Engineer: The target is a tetratricopeptide repeat-containing protein from Microbulbifer.

Target sequence: MTNPIIARLRAQLDQGRDSPLLRFGLGSALFNEKAYGEAAEHLQLCVEQMPDHSAAWKLLGRSQLALGDYDRARKAFTSGLEVARMKGDKQVEREIEVFLRKADKLAGN

Starting nanobody: DVQLQASGGGSVQAGGSLRLSCVASQNIDDFDLLGWYRQVPGSQRERVALIAGKRGSYAGSVEGRFTISRDNAKNSIYLQMNNLKPEDSAVYYCRAVGGRAYWGQGTQVTVSS

Predicted complex (target, then binder):
């Protein structure tokens, strides 16, 4: 069974309605379904269109972490941290710092 | 160690244009996020433009006037600044973020009334 939200967003994408908002929504929904590879693909395109989207960098990093790609996860978290600090988003900054430490530990193990 | 070499600053009249360049000492494909920041004495550095793919994201005060771009073959990023205003006067810094984050040396931009 395809998640109705995912199906709707994919249909919009097929109609040519491509935007960072759509990519983030689709990536988020796929992440919640634990489809981390697909989530990372959409979130990557999201940050390429909207590099100042700190939550998208965070979720991209979390997707890469779940896939065991600790190098890519670390890179995504580092970019998200830069953006969160520049925007003054302390909540996202703190969350990314936790995930970055986890990624660093797993990459060093 | 990564070095970022910024250039292209100078003095121009309001309404003029400048193009800033930043050359990296290694392949810029290694960085997920590249950008330009600026700083006026006594203030914090502020984001001017960021790029993670082909499309830039801009501070509201420069949108429509400034364009960030990258040329991977030349290991360079650029900031095209059009319709310059006196409030754009600042030291401009390039930024590269990957596994680690790096600052370039600043280049001064001065816009006269």
């Amino acid at each position: 069974m395809t998640n109705p939200i995912i199906a709707r967003l994919r249909a919009q994408l097929d109609q040519g309605r491509d935007s960072p908002l759509l990519r983030f929504g689709l990536g988020s929904a796929l992440f919640n379904e634990k489809a981390y590879g697909e989530a990372a693909e959409h979130l990557q395109l999201c940050v390429e269109q909207m590099p100042d989207h700190s939550a998208a960098w965070k979720l991209l990093g979390r997707s890469q972490l779940a896939l065991g790609d600790y190098d890519r996860a670390r890179k995504a978290f580092t970019s998200g941290l830069e953006v969160a600090r520049m925007k003054g988003d302390k909540q996202v900054e703190r969350e990314i710092e936790v995930f970055l430490r986890k990624a660093d530990k797993l990459a060093g193990n | 160690d990564v070095q970022l070499q910024a250039s292209g600053g100078g003095s121009v009249q309001a309404g003029g244009s400048l193009r800033l360049s930043c050359v990296a000492s290694q392949n810029i494909d290694d960085f997920d996020l590249l950008g330009w920041y600026r700083q006026v004495p006594g203030s914090q550095r502020e984001r001017v433009a960021l790029i993670a793919g082909k499309r830039g994201s801009y501070a509201g005060s420069v949108e429509g006037r400034f364009t960030i771009s990258r040329d991977n073959a030349k290991n360079s990023i650029y900031l095209q600044m059009n319709n310059l205003k006196p409030e754009d006067s600042a030291v401009y810094y390039c930024r590269a973020v990957g596994g680690r984050a790096y600052w370039g040396q600043g280049t001064q931009v001065t816009v006269s009334s």

Analyst: Every structure and outcome here is a computed prediction, and none is an experimental measurement.

Engineer: Numbering sequentially along each chain, what does Asp32→Arg do in the binder's CDR1?

Analyst: It is predicted to be severely damaging. Asp32 rests against the target's Trp57, whereas the arginine variant has no reliable docked arrangement. A long, positive side chain may be unwelcome so near the target's Arg74 and Lys75. The starting design remains the parent sequence.

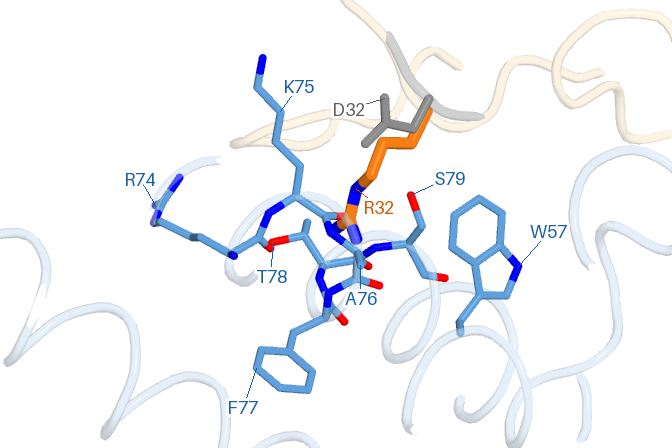
Asp32→Arg laid onto the earlier pose near target Trp57, Arg74 and Lys75, with the old side chain gray, the new one orange and target residues blue. Throughout, dashed lines are the polar contacts of just the one model drawn; a bond that most other predictions lack is treated as absent in the text.

Engineer: What about Gly53→Lys in CDR2?

Analyst: That scores far below the parent sequence and is dropped. Gly53 only grazes the target's Glu48, and with lysine the complex becomes uncertain. Pairing opposite charges looks attractive, but the loop may need glycine's small size or backbone freedom.

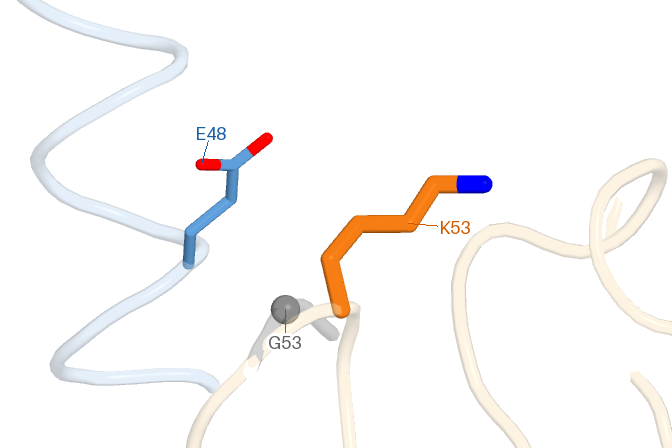
Gly53→Lys beside target Glu48.

Engineer: And Leu33→Asp in CDR1?

Analyst: The variant ranks much worse, so leucine stays. Leu33 lies against Ser79 and Glu82 on a target helix, while aspartate gives no dependable pose. It probably removes useful nonpolar surface and also brings a negative charge close to Glu82.

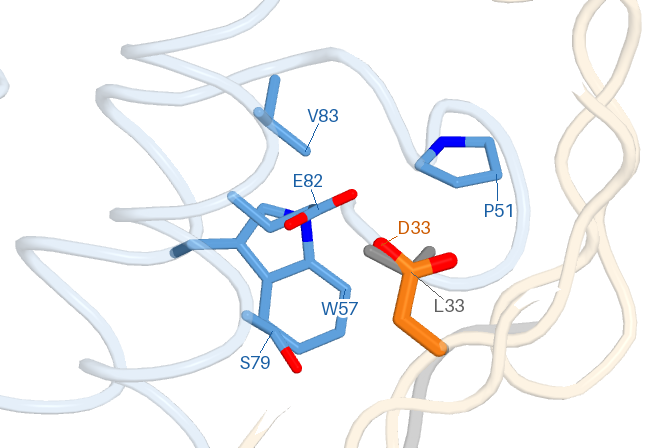
Leu33→Asp laid onto the earlier pose near target Ser79 and Glu82.

Engineer: How does Arg55→Tyr in CDR2 fare?

Analyst: It is predicted to be strongly advantageous. Arg55 merely brushes the target's Glu48, Gln49 and Pro51, but tyrosine settles against Gln49. A flat ring plausibly offers the glutamine a broader, steadier surface than a flexible arginine does. This variant becomes the parent sequence.

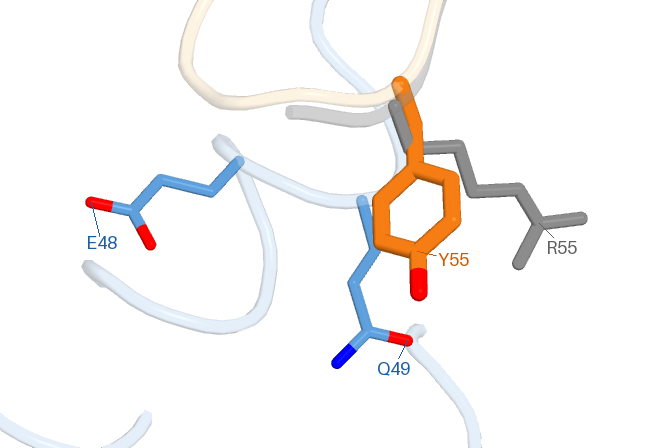
Arg55→Tyr with target Glu48 and Gln49.

Engineer: What happens with Val97→Thr in CDR3?

Analyst: It scores well below the parent sequence and is discarded. Val97 nestles against the target's Thr78, Ser79 and Glu82, and the threonine variant cannot be placed with confidence. The two side chains have nearly the same shape, so the likely problem is exchanging a methyl for a hydroxyl that is costly to bury. Even polar target residues offer carbon surfaces for nonpolar packing.

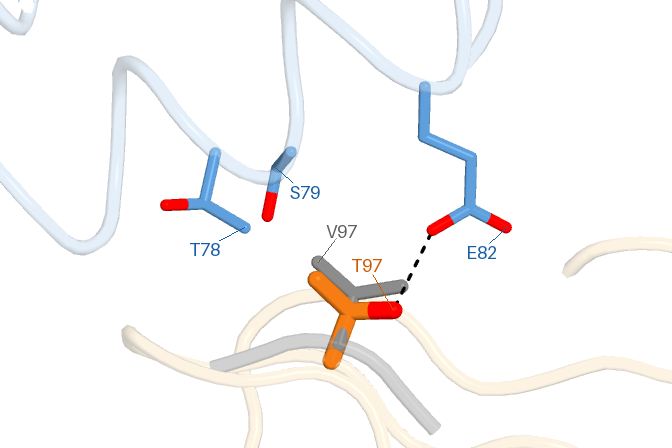
Val97→Thr with target Thr78, Ser79 and Glu82.

Engineer: What does Ala52→Ser do in CDR2?

Analyst: The prediction is that it is highly damaging. The binder's Ala52 touches the target's Pro51 and Trp57, and serine leaves the docking unresolved. Those two rings form a hydrophobic patch that presumably suits a methyl better than a hydroxyl. Alanine is retained.

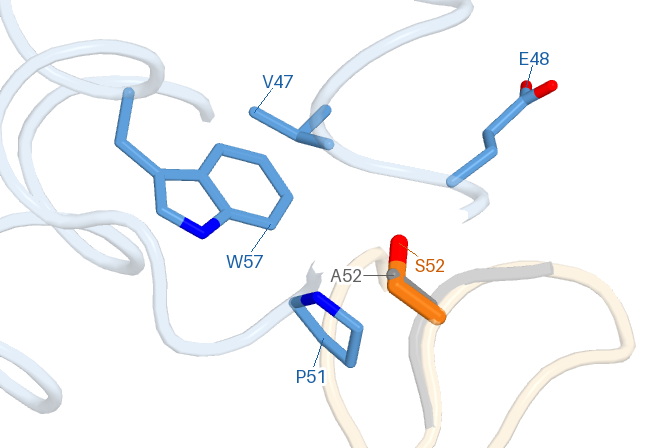
Ala52→Ser near target Pro51 and Trp57.

Engineer: And Ala52→Lys at the same position?

Analyst: Lysine also ranks far worse and is not kept. No trustworthy pose replaces alanine's fit against the target's Pro51 and Trp57. Taken with serine, this suggests a snug, nonpolar spot with little room for polarity or length.

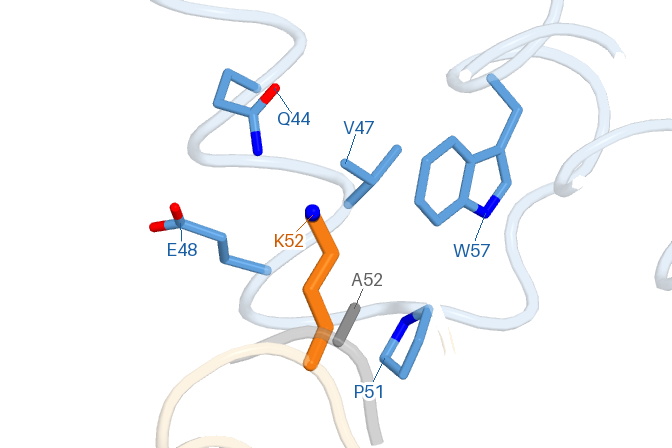
Ala52→Lys near target Glu48, Pro51 and Trp57.

Engineer: Back in CDR1, how about Asp32→Tyr?

Analyst: This one scores above the parent sequence. Aspartate packs only against the target's Trp57, while tyrosine keeps that contact and reaches Lys75 and Ala76 as well. The larger, uncharged side chain seems to fill the space between the tryptophan and the neighboring helix. Tyr32 is carried forward alongside Tyr55.

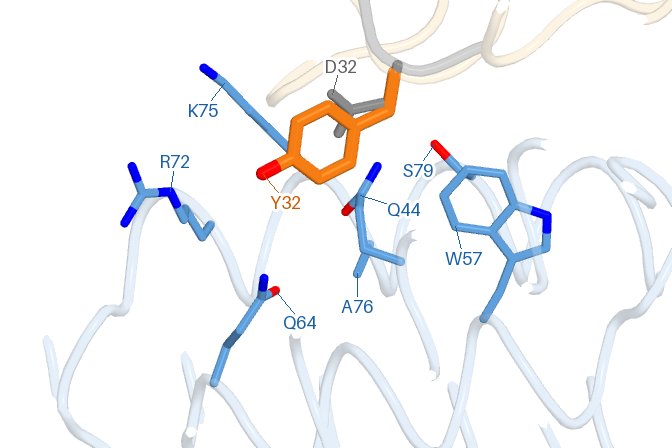
Asp32→Tyr with target Trp57, Lys75 and Ala76.

Engineer: What if that residue then changes by Tyr32→Phe?

Analyst: The mutation is predicted to be very damaging, so tyrosine stays. Tyr32 lies against the target's Trp57, Lys75 and Ala76, yet phenylalanine holds no consistent contact with the target. Only a hydroxyl is removed, but no hydrogen bond is evident for it, and the contacts do not explain so large a change.

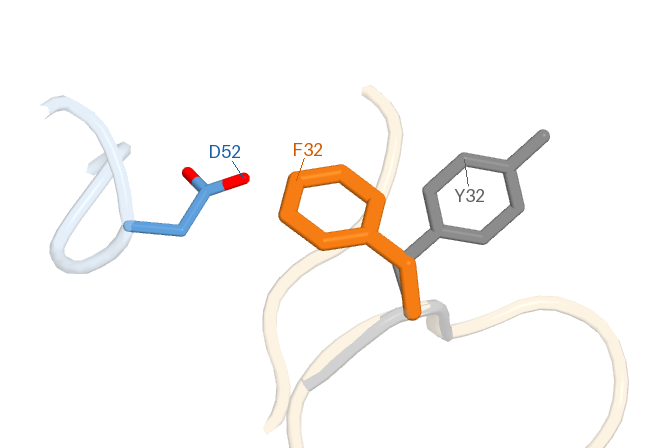
Tyr32→Phe with the old binder laid onto the new pose, showing target Asp52.

Engineer: What does Arg95→Lys do in CDR3?

Analyst: It ranks much worse than the parent sequence. Both residues pack against the target's Glu82 and form a salt bridge with it. Elsewhere, the binder's Gly99 gains a backbone hydrogen bond to target Thr78, and its Val97 loses contact with target Ser79. Arginine's broad guanidinium group may position the loop in a way lysine cannot, though that is an inference. Arg95 remains.

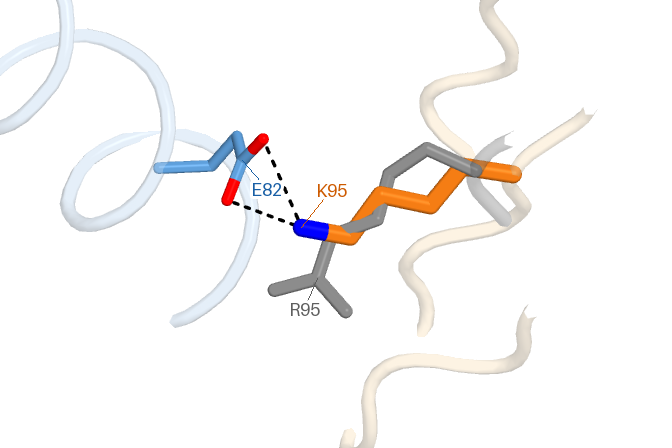
Arg95→Lys beside target Glu82.

Engineer: How does Ser57→Arg in CDR2 compare?

Analyst: It scores below the parent sequence. Ser57 touches Pro51 and hydrogen-bonds to Asp52 in a target loop. Arginine contacts both and makes a salt bridge to Asp52, while the binder's Tyr37 and Leu50 pick up target Met86 and Pro51, respectively. These added contacts do not account for the decline, although restraining a long, charged side chain may cost more than it returns. Serine is kept.

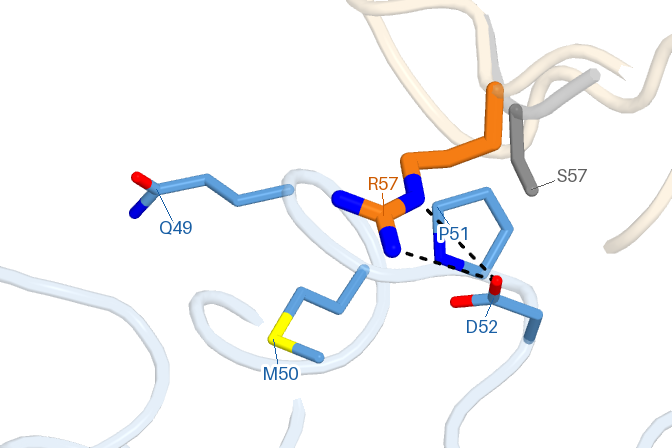
Ser57→Arg with target Pro51 and Asp52.

Engineer: And Tyr32→Leu in CDR1?

Analyst: Leucine is predicted to be tolerated, ranking about level with tyrosine. It covers the same target residues, Trp57, Lys75 and Ala76, so neither an aromatic ring nor a hydroxyl appears essential. That leaves the phenylalanine result unexplained, and shows that hydrophobic bulk alone is no guarantee. With no clear gain, the parent sequence keeps Tyr32.

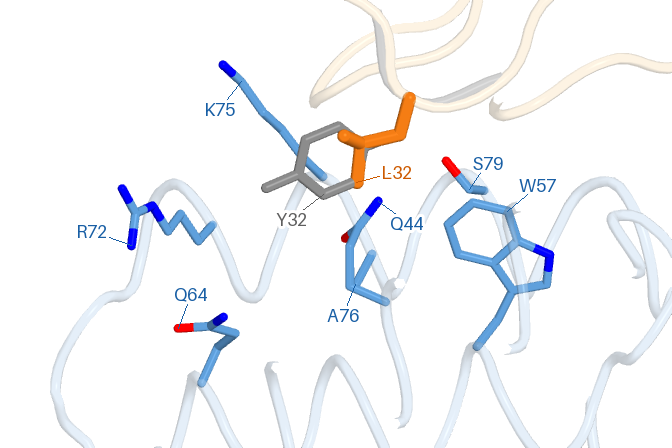
Tyr32→Leu with target Trp57, Lys75 and Ala76.

Engineer: What comes of Gly99→Leu in CDR3?

Analyst: The variant ranks better. Glycine offers a backbone hydrogen bond to the target's Arg74, and leucine instead packs against Asp71, Arg74 and Lys75. These residues are charged at their tips, but the carbon stems of arginine and lysine can plausibly cradle a nonpolar side chain. Leu99 joins the parent sequence.

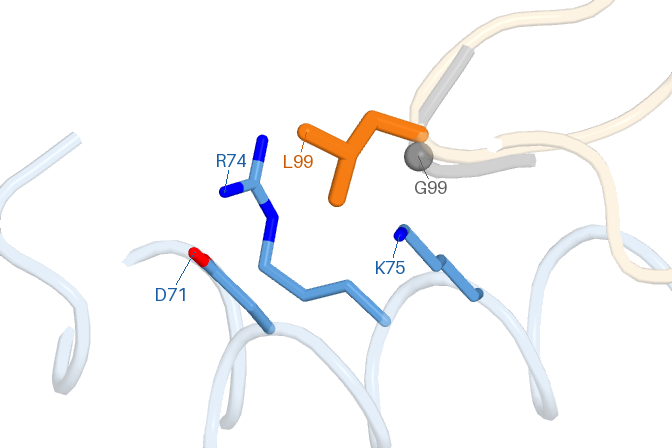
Gly99→Leu with target Asp71, Arg74 and Lys75.

Engineer: What about Arg95→Pro in CDR3?

Analyst: Proline scores far below the parent sequence and is set aside. Arginine's packing and salt bridge with the target's Glu82 give way to an uncertain complex. Proline cannot supply the charge and may distort the strand leading into CDR3. Since lysine also fares poorly, the position seems to need arginine's shape as well as its charge.

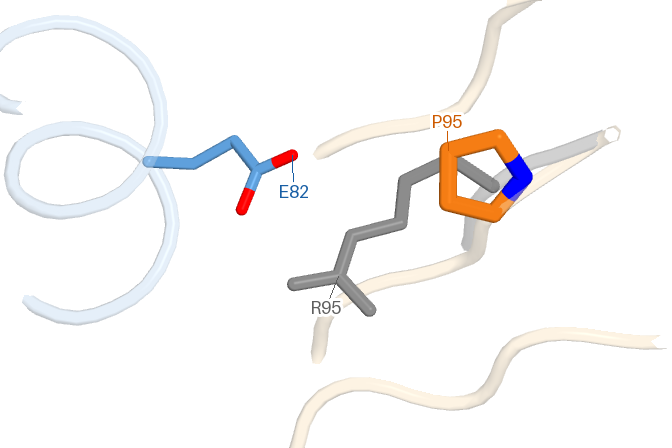
Arg95→Pro laid onto the earlier pose beside target Glu82.

Engineer: How does Leu33→Asn in CDR1 turn out?

Analyst: It is predicted to be heavily damaging, and Leu33 stays. Leucine's contact with the target's Ser79 and Glu82 is lost along with any convincing pose. Asparagine is neutral, so repulsion from Glu82 is unlikely to be the whole story for aspartate. Both variants point to a need for leucine's nonpolar bulk.

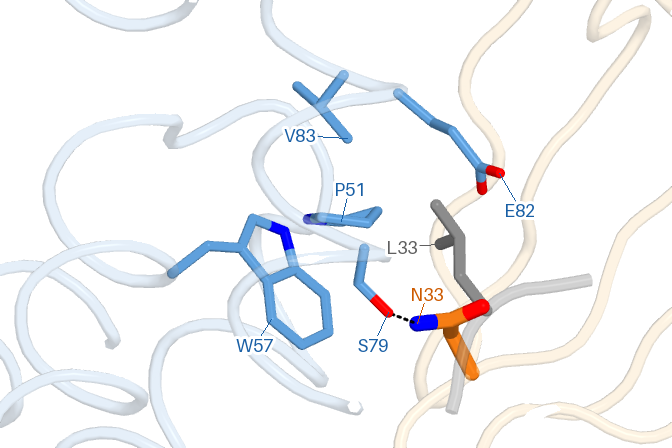
Leu33→Asn near target Ser79 and Glu82.

Engineer: What does Gly53→Lys do now that Tyr32, Tyr55 and Leu99 are present?

Analyst: Once again it ranks far worse and is dropped. Glycine just skims the target's Glu48, and the lysine variant has no well-defined placement. The same outcome in two backgrounds suggests a local constraint in CDR2 that gains elsewhere do not offset.

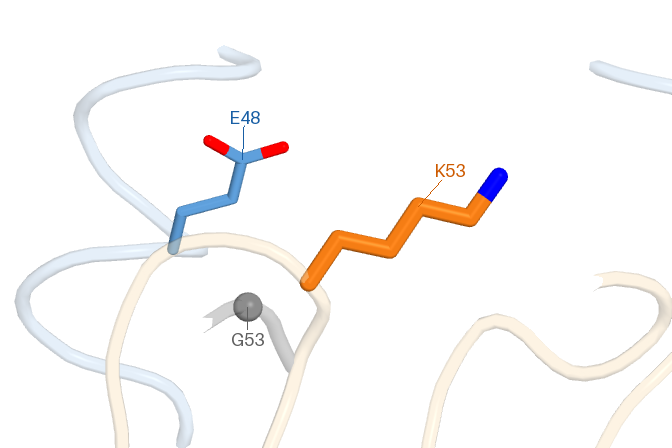
Gly53→Lys laid onto the earlier pose beside target Glu48.

Engineer: And Arg100→Lys in CDR3?

Analyst: It scores about the same as the parent sequence. Arg100 hardly reaches the target's Thr78, and lysine makes no lasting contact, so there is probably little to lose. The same swap that is so costly at binder position 95 is tolerated at this fringe. Arg100 is retained.

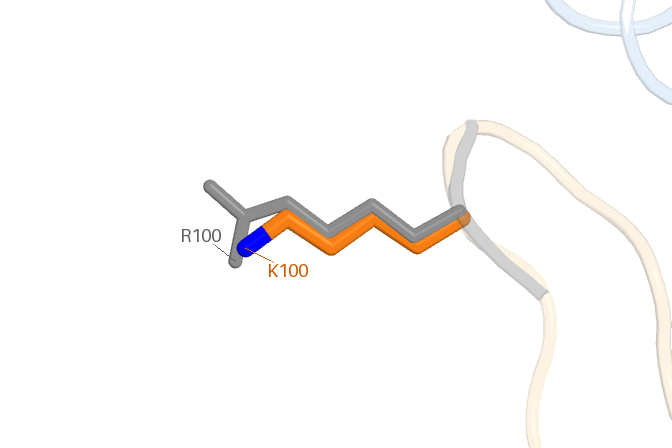
Arg100→Lys, with no target residue close enough to be drawn.

Engineer: Which design ranks best overall?

Analyst: The one carrying Asp32→Tyr, Arg55→Tyr and Gly99→Leu. It ranks far better than the starting nanobody, and its interface is predicted with confidence.

Final sequence: DVQLQASGGGSVQAGGSLRLSCVASQNIDDFYLLGWYRQVPGSQRERVALIAGKYGSYAGSVEGRFTISRDNAKNSIYLQMNNLKPEDSAVYYCRAVGLRAYWGQGTQVTVSS

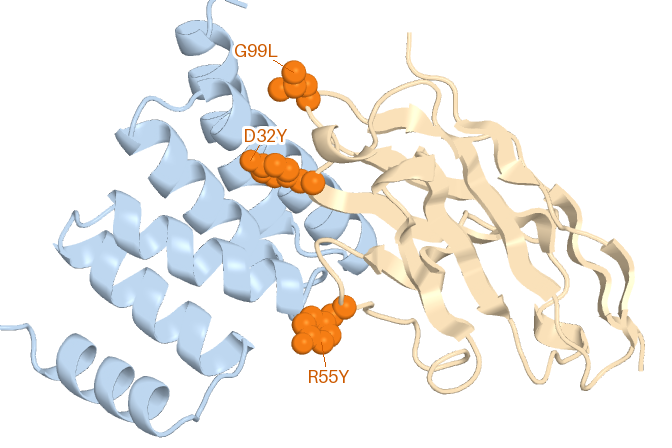
The whole final complex, with the target pale blue, the binder pale orange and the side chains that differ from the start as orange spheres.

Engineer: So what does this target want from a binder?

Analyst: The predictions favor nonpolar packing around a few specific polar contacts. The binder's Leu33 and Val97 cover the target helix around Ser79 and Glu82, and its small Ala52 fits against target Pro51 and Trp57. Target Glu82 takes a salt bridge from Arg95, for which lysine is no substitute. In the framework, Tyr37 hydrogen-bonds to that glutamate, Arg47 pairs with target Asp52, and Arg47 and Leu50 touch target Met86, though no variant tests those binder positions.

Around this core, the predicted gains come from uncharged side chains that add packing: tyrosine at binder position 55 against Gln49, tyrosine at 32 against Trp57, Lys75 and Ala76, and leucine at 99 against Asp71, Arg74 and Lys75. Leucine serves about equally at 32, and position 100 accepts arginine or lysine.

The predictions argue against polar replacements at binder positions 33, 52 and 97, arginine or phenylalanine at 32, and proline at 95. They also favor keeping Gly53 and Ser57 over placing positive side chains there, however inviting the target's nearby Glu48 and Asp52 may look.